Researcher: A glutamate stands out at this site, in a loop between another glutamate and an arginine. The target is glutamine--fructose-6-phosphate aminotransferase [isomerizing] from Acidobacteriota, possibly one domain of it, and the minibinder has 70 residues.

Target: MEETKKQPARWINGIEPTTELLAMNGIEILEYECREQPERLRELVRAYSSDSAIREELRRFRVLAAGKGPVLFIGMGGSFCSSISASILLQTHGRPSFSIDAGEWLHYGMRAWDDAALSVLLTTSGESAELVELFRKGEERSLGLICNNEASTCWSLAQNKLPILAGPEYGNATKTYTNSTAASIILASEMVGVRWRDEAERVIESYAADLQRVFSMRGELEAFCRGAANTEIVGRGAAYGGAIMSALCIREMSGFRVAPHTGAGFKHGPNLDVDESHVAIIFALGRAADLGIKLAQECNRRGGKVVLVSNEELDGGASMFPVRIGAVPEPWEGITSLLVPQALTLGMVEKTGCRLPPRFRYGVMEQ

Starting binder: MKKEKEYKALKKIYKKIRRFFVRLLMKIDKDPENNNDSKNSEFFEKLAEIFDEFQYFFRKLLRKLKKDSK

Co-folded model of the target and the binder:
């Protein structure tokens, strides 16, 4: 008990960083952890397919979700973003489901909480004060946890729990976001009886190939976006979760300000800022493809530049940087949409420096 | 005083009964990757409805007792 409070701060999830990792700077850690994403996803899919304890937990979550009320996904920051894929999956299968900011729920949602069938709380560290308090205040409810830290406070409080299996993360949320998103997609699939194993395997292989190709473009992406006074990321559905996460990643690592929007939300004010100093990153994926392409053309007509992420090979120009990524089922767009923003982030920090040191340096050096 | 003890006792009973329902539902639940037996799904749905009503009733009761104990 008291011994765990004295572990070196540089240890994440109770695990000491390797000598190789300790030698890395923030940029190297960011790239390393981004490049881990396909393998961490493969490990998660393998475990969720065949680990008997995890299979039993998935069944338990299905049973807890069997009521008529909504399924809530409650998280903060990246964990909020990662849940949007799951809530969209349930919504498109006719199950009421909502992704909710944990701080907002704690302060404003307590009276409505009785109507939920199951509330799935998401936290990477397992130590977020809001999530801990929600577990304590909701102990008589059907609660579940998705978490990366099996030694955490939330893990000890949770009766029903699923591991993210991303390992220690020393940069900002990359692999913990993608694994949390995949975990929540699989859980939602189980709740509505959707087969996911073959789908996930195909998605991951397409994603891995796209990662290699897109990350090779990072210098070109950075050069195209350089000098922008304003940058926006526009996504719909699960890709809105990706837009929020991408804006957070770019801001945290590079300091460059990026605002995320839904497609319609962008048109209700932010679109008035589009001019020659503006860059929009637009996710024109799946059912949102035509709307995203039209919006890109509108931004170009106003003189703005667009990084257009789509499932098609499209022609570029001085104001249009197209990037094709593989088509995936809609919930998985919450993962694949991050590829271009992660590549852009790498390009930016390689030019201007990385804003955050690796987490293990906070525990080894005073700030 | 007495309401606080009643709350804690009722909460323990609720948790035990809920665990029983969960075990029973898990016994008849089907893995979607192996989709094969639909007759249990009608029984599952009926039992899940009963479980839902049980949870709703007891959560309301527990919340009332918690407020009265303060």
């Amino acid at each position: 008990m008291e011994e765990t409070k004295k572990q070196p701060a540089r240890w994440i999830n109770g695990i000491e960083p390797t000598t190789e990792l300790l030698a890395m700077n923030g940029i190297e850690i960011l790239e390393y952890e981004c490049r881990e994403q396909p393998e961490r996803l493969r490990e998660l899919v393998r475990a969720y397919s065949s680990d008997s304890a995890i299979r039993e937990e998935l069944r338990r979550f299905r049973v807890l979700a069997a009521g008529k009320g909504p399924v809530l996904f409650i998280g903060m920051g990246g964990s909020f973003c990662s849940s949007i894929s799951a809530s969209i999956l349930l919504q498109t299968h006719g199950r009421p489901s909502f992704s909710i900011d944990a701080g907002e729920w704690l302060h404003y949602g307590m009276r409505a909480w009785d109507d939920a069938a199951l509330s799935v709380l998401l936290t990477t560290s397992g130590e977020s004060a809001e999530l801990v308090e929600l577990f304590r205040k909701g102990e008589e409810r059907s609660l579940g946890l998705i978490c990366n830290n099996e030694a955490s406070t939330c893990w000890s409080l949770a009766q029903n729990k699923l591991p993210i299996l991303a390992g220690p993360e020393y940069g900002n949320a990359t692999k913990t976001y993608t694994n949390s998103t995949a975990a929540s997609i699989i859980l939602a699939s189980e709740m509505v009886g959707v087969r996911w194993r073959d789908e996930a395997e195909r998605v991951i292989e397409s994603y891995a190939a796209d990662l290699q190709r897109v990350f090779s473009m990072r210098g070109e992406l950075e050069a195209f976006c350089r000098g922008a006074a304003n940058t926006e990321i526009v996504g719909r559905g699960a890709a809105y979760g990706g837009a929020i996460m991408s804006a957070l990643c770019i801001r945290e690592m590079s300091g460059f300000r990026v605002a995320p929007h839904t497609g319609a939300g962008f048109k209700h004010g932010p679109n008035l800022d589009v001019d020659e100093s503006h860059v929009a990153i637009i996710f024109a994926l799946g059912r949102a493809a035509d709307l995203g392409i039209k919006l890109a053309q509108e931004c170009n007509r106003r003189g703005g530049k667009v990084v257009l992420v789509s499932n098609e090979e499209l022609d570029g120009g001085a104001s249009m940087f197209p990037v094709r990524i593989g088509a995936v089922p809609e919930p998985w767009e919450g993962i694949t949409s991050l590829l271009v923003p992660q590549a852009l982030t790498l390009g930016m920090v390689e030019k201007t420096g990385c804003r955050l040191p690796p987490r293990f340096r906070y525990g080894v050096m005073e700030q | 005083m007495k309401k606080e003890k009643e709350y804690k006792a009722l909460k323990k009973i609720y948790k035990k009964i809920r665990r029983f329902f969960v075990r029973l539902l898990m016994k008849i639940d089907k893995d979607p990757e192996n989709n094969n037996d639909s007759k249990n799904s009608e029984f599952f749905e009926k039992l899940a409805e009963i479980f839902d009503e049980f949870q709703y009733f007891f959560r309301k009761l527990l919340r009332k007792l918690k407020k009265d104990s303060k």

Modeller: That glutamate is E140, and the binder's two helices lie across its loop and the target helix bearing V63. All structures and binding effects here are inferred by computation, not observed.

Researcher: The first candidate is E33D. Binder E33 rests against target R195 and R197 and hydrogen-bonds with R195 and W196.

Modeller: It ranks about level, so the starting binder remains the working design. The shorter aspartate has no stable partner, suggesting those contacts contribute little.

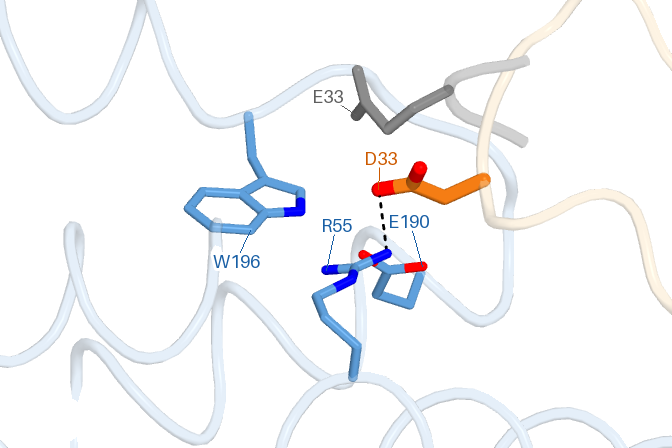
E33D near target R55, E190 and W196, with the old side chain gray, the new one orange and target residues blue. The close-ups each come from a single predicted structure, whose polar contacts are dashed; a bond that most other predictions lack is treated as absent in the text.

Researcher: What about P32V? That proline lies against target E190.

Modeller: The candidate scores above the start and becomes the working design. Valine makes no lasting contact, but binder Y7 and K11 now engage target E140, and binder E33 pairs with target R59. Removing the rigid proline may let the binder settle differently.

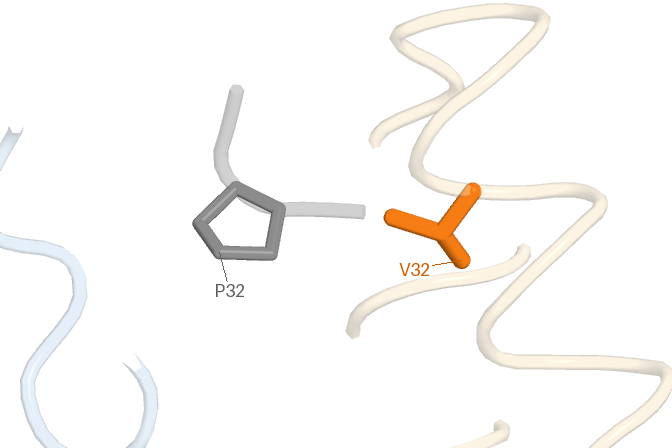
P32V, with no target residue near enough to draw.

Researcher: Next is R18A/M26E. Binder R18 grazes target E140, R141 and S142, while M26 nestles among target E56, R59, R60 and V63.

Modeller: It ranks far worse and is dropped. No reliable binding arrangement emerges. Losing arginine's reach and charging a packing position could both hurt, but their effects aren't separated.

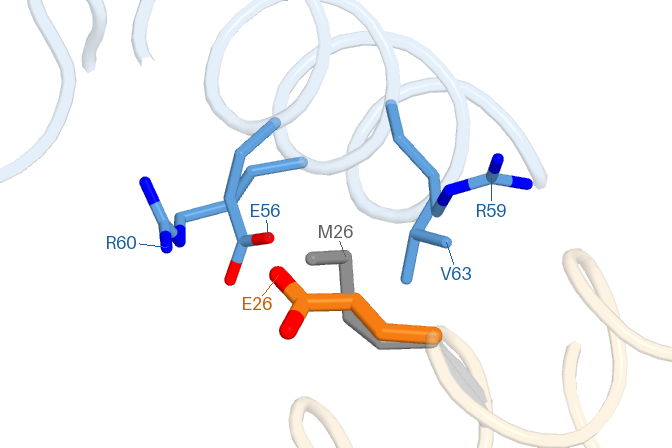
M26E overlaid on the earlier pose, beside target E56, R59, R60 and V63.

Researcher: And R59F/R63Y? Binder R59 skims target D114, A116, E140 and R141, and binder R63 forms a salt bridge with D114.

Modeller: This pair is inferior by the score and isn't kept. Phenylalanine lies against target D114, E140 and R141, while tyrosine contacts target R111. The added packing probably cannot compensate for lost salt bridges, including binder K11's with E140.

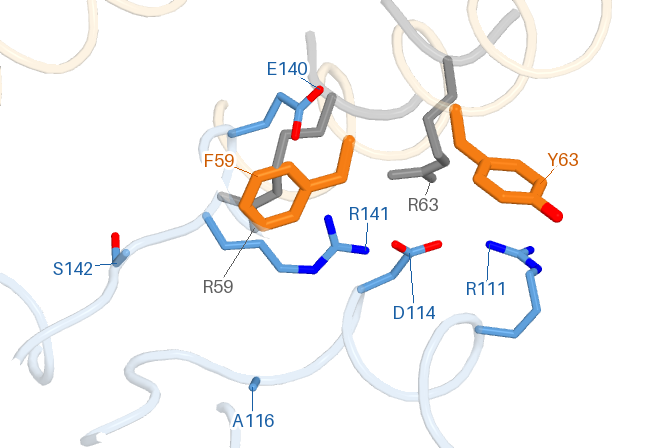
R59F/R63Y with target R111, D114, A116, E140, R141 and S142.

Researcher: Binder E49 leans on target K68. What does E49Q do?

Modeller: The score hardly moves, and E49 stays. Glutamine only brushes K68, so neither the charge nor the close contact seems essential.

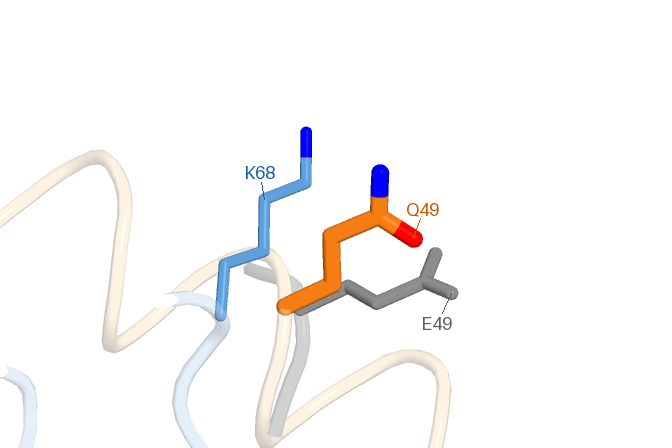
E49Q beside target K68.

Researcher: Consider K11L/R59G. Binder K11 forms salt bridges with target E139 and E140, and binder R59 still has only glancing contacts around D114 and R141.

Modeller: The modelled interaction gets stronger, and both substitutions enter the working design. Leucine packs against both glutamates, whose side chains have nonpolar stems, while glycine scarcely reaches E140. Binder R63 now contacts E140, and binder V22 meets target R60. Removing an arginine near target R141 may ease crowding or repulsion, though neither substitution can take sole credit.

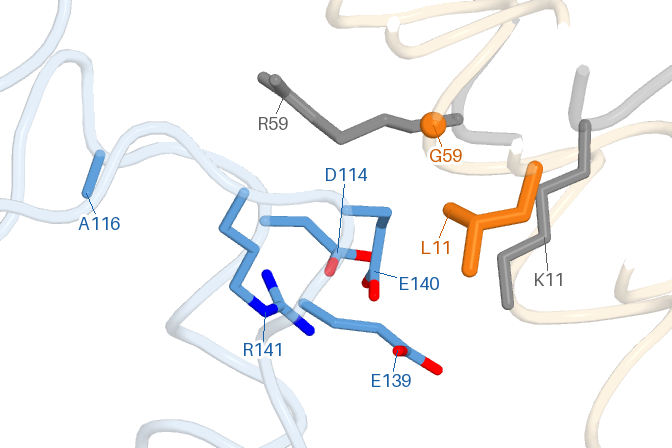
K11L/R59G with target D114, A116, E139, E140 and R141.

Researcher: How does M26E fare alone? The methionine still sits among target E56, R59, R60 and V63.

Modeller: It scores below the working design, so methionine stays. Glutamate gains a salt bridge with target R60 but loses contact with E56. Placing a charge near V63 and the acidic E56 may cost more than the bridge returns.

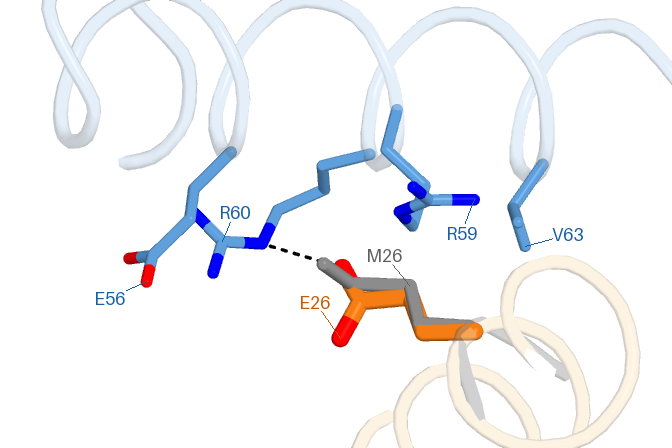
M26E among target E56, R59, R60 and V63.

Researcher: And M26Y, replacing that same methionine?

Modeller: That also ranks worse and is set aside. Tyrosine touches target E56, R59 and R60 but misses V63, and binder V22 loses R60. A flexible, nonpolar chain apparently fits better than a rigid ring or an acid.

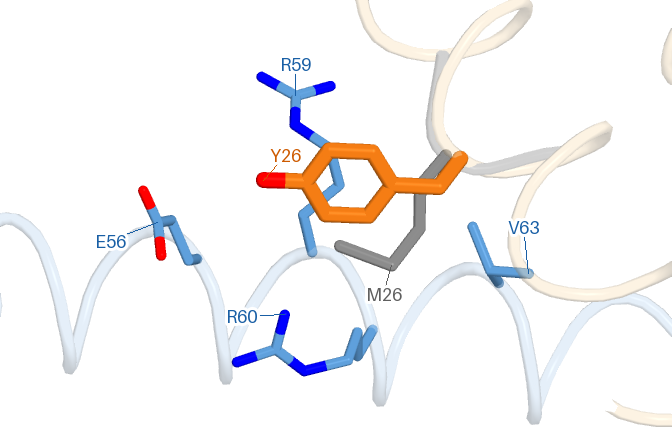
M26Y among target E56, R59, R60 and V63.

Researcher: Now R63Y alone. Binder R63 bridges to target D114 and E140, although it also lies against the positive R141.

Modeller: The modelled interaction gets much weaker, with no dependable placement, so arginine stays. Neutral tyrosine cannot replace those salt bridges, a likely explanation consistent with R59F/R63Y.

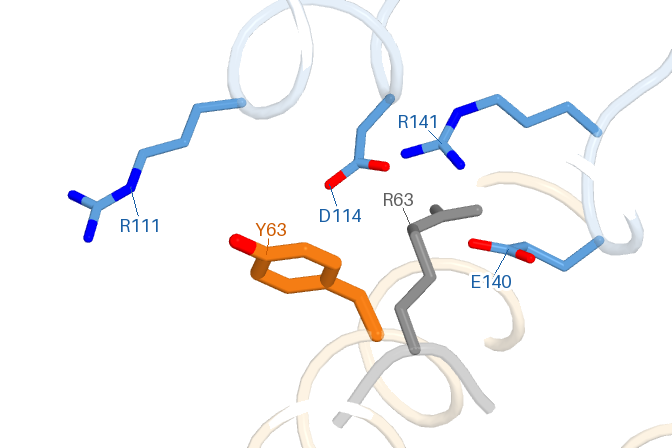
R63Y with target R111, D114, E140 and R141.

Researcher: Binder A48 only just reaches target A66. What happens with A48M?

Modeller: It is superior by the score and is carried forward. Methionine packs against target A66 and G67, and binder D29 gains contact with target V63. Small target residues plausibly leave room that the longer nonpolar chain fills.

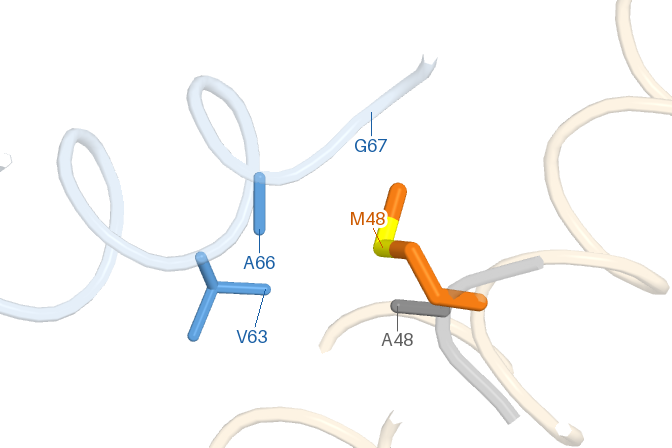
A48M beside target V63, A66 and G67.

Researcher: Take L25P/K30A/L62N/R63Q. Binder L25 rests on target V63 and K30 on target R59. Binder L62 grazes target E140, and R63 pairs with target D114 and E140.

Modeller: It scores far below the working design and is discarded. The complex has no trustworthy arrangement. Proline may disrupt the first helix, and glutamine lacks arginine's charge, but the individual effects are unresolved.

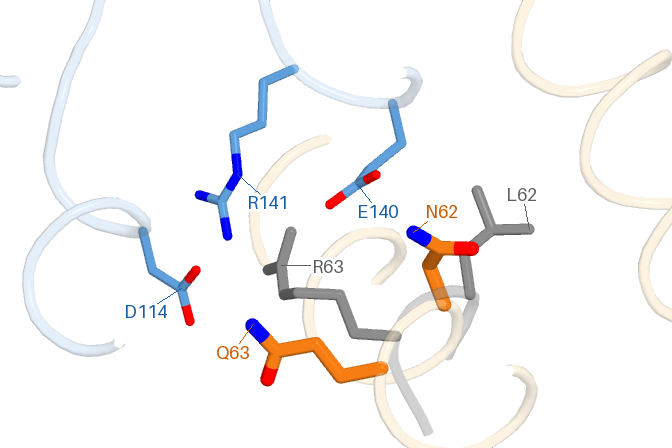
R63Q and L62N overlaid on the earlier pose, near target D114, E140 and R141.

Researcher: What about K8R/L11Y/N34E/Q55K? Binder K8 and N34 have no stable target partners, L11 lies against target E139 and E140, and Q55 hydrogen-bonds to target S142.

Modeller: This ranks better and becomes the working design. Binder R8 forms a salt bridge with target E139. Y11 retains the packing and adds hydrogen bonds to E139's backbone and target Q159. Binder K55 keeps the S142 bond, while E34 remains unengaged. The fuller engagement around E139 may explain the group's gain.

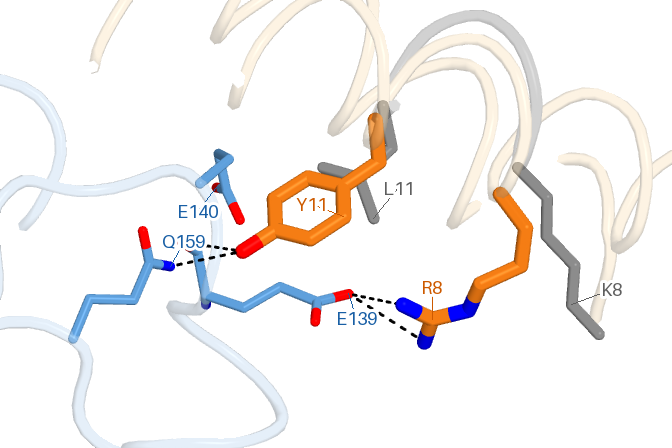
L11Y and K8R with target E139, E140 and Q159.

Researcher: Then R8K/Y11L/R23K/I50E. Binder R8 and Y11 hold target E139, with Y11 also reaching E140 and Q159. Binder R23 and I50 make no sustained target contact.

Modeller: It is far inferior by the score, and none of it is kept. K8 lacks the salt bridge, and L11 packs without hydrogen bonds. Binder Y7 loses target E139 and F44 loses target V63, although binder K15 gains a bridge to E139. K23 and E50 stay unengaged. The thinner network probably matters, but I50E might also disturb the binder's own packing.

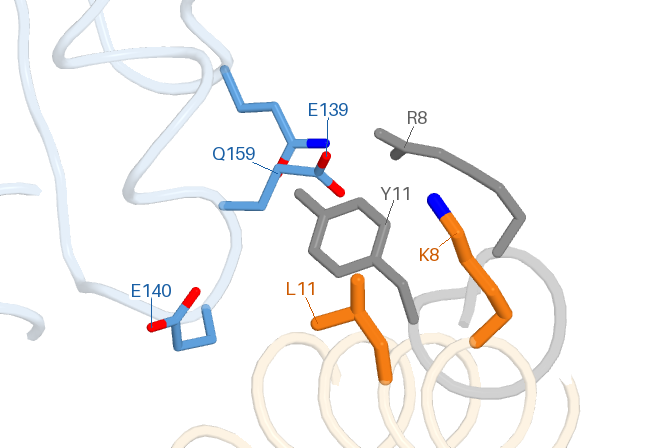
Y11L and R8K with target E139, E140 and Q159.

Researcher: Binder K15 rests against target Q159. Does K15R change anything?

Modeller: The two are roughly tied by the score, so lysine stays. Arginine makes the same contact, suggesting either long, basic side chain serves.

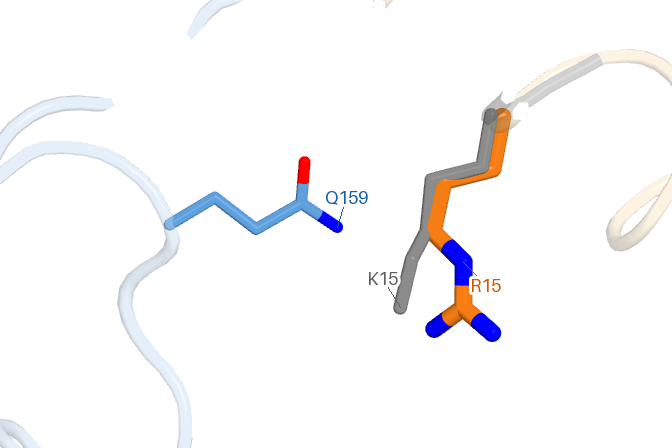
K15R beside target Q159.

Researcher: Which design is best overall?

Modeller: The one carrying K8R/K11Y/P32V/N34E/A48M/Q55K/R59G relative to the start. It ranks far better than the starting binder, and its interface is confidently predicted.

Final binder: MKKEKEYRALYKIYKKIRRFFVRLLMKIDKDVEENNDSKNSEFFEKLMEIFDEFKYFFGKLLRKLKKDSK

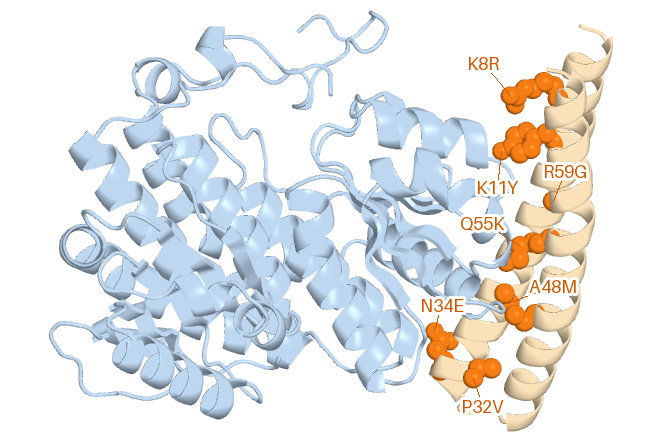
The final complex, with the target pale blue, the binder pale orange and side chains differing from the start as orange spheres.

Researcher: What does this target want from a binder?

Modeller: The predictions favor arginine at binder position 63, bridging target D114 and E140. Around the E139 to R141 loop, they favor binder Y7, R8, Y11, Y14 and R18, combining aromatic packing, hydrogen bonds and positive charge, though these aren't tested singly.

Across target V63, A66 and G67, they favor nonpolar binder residues: L25, F44 and especially methionines at 26 and 48. Binder D29 and E33 supply acids for target R59, and K55 donates a hydrogen bond to target S142.

The predictions argue against glutamate or tyrosine at binder position 26, removing the charge at 63, and probably proline at 25. An extra salt bridge is not automatically a gain if it displaces well-fitted packing.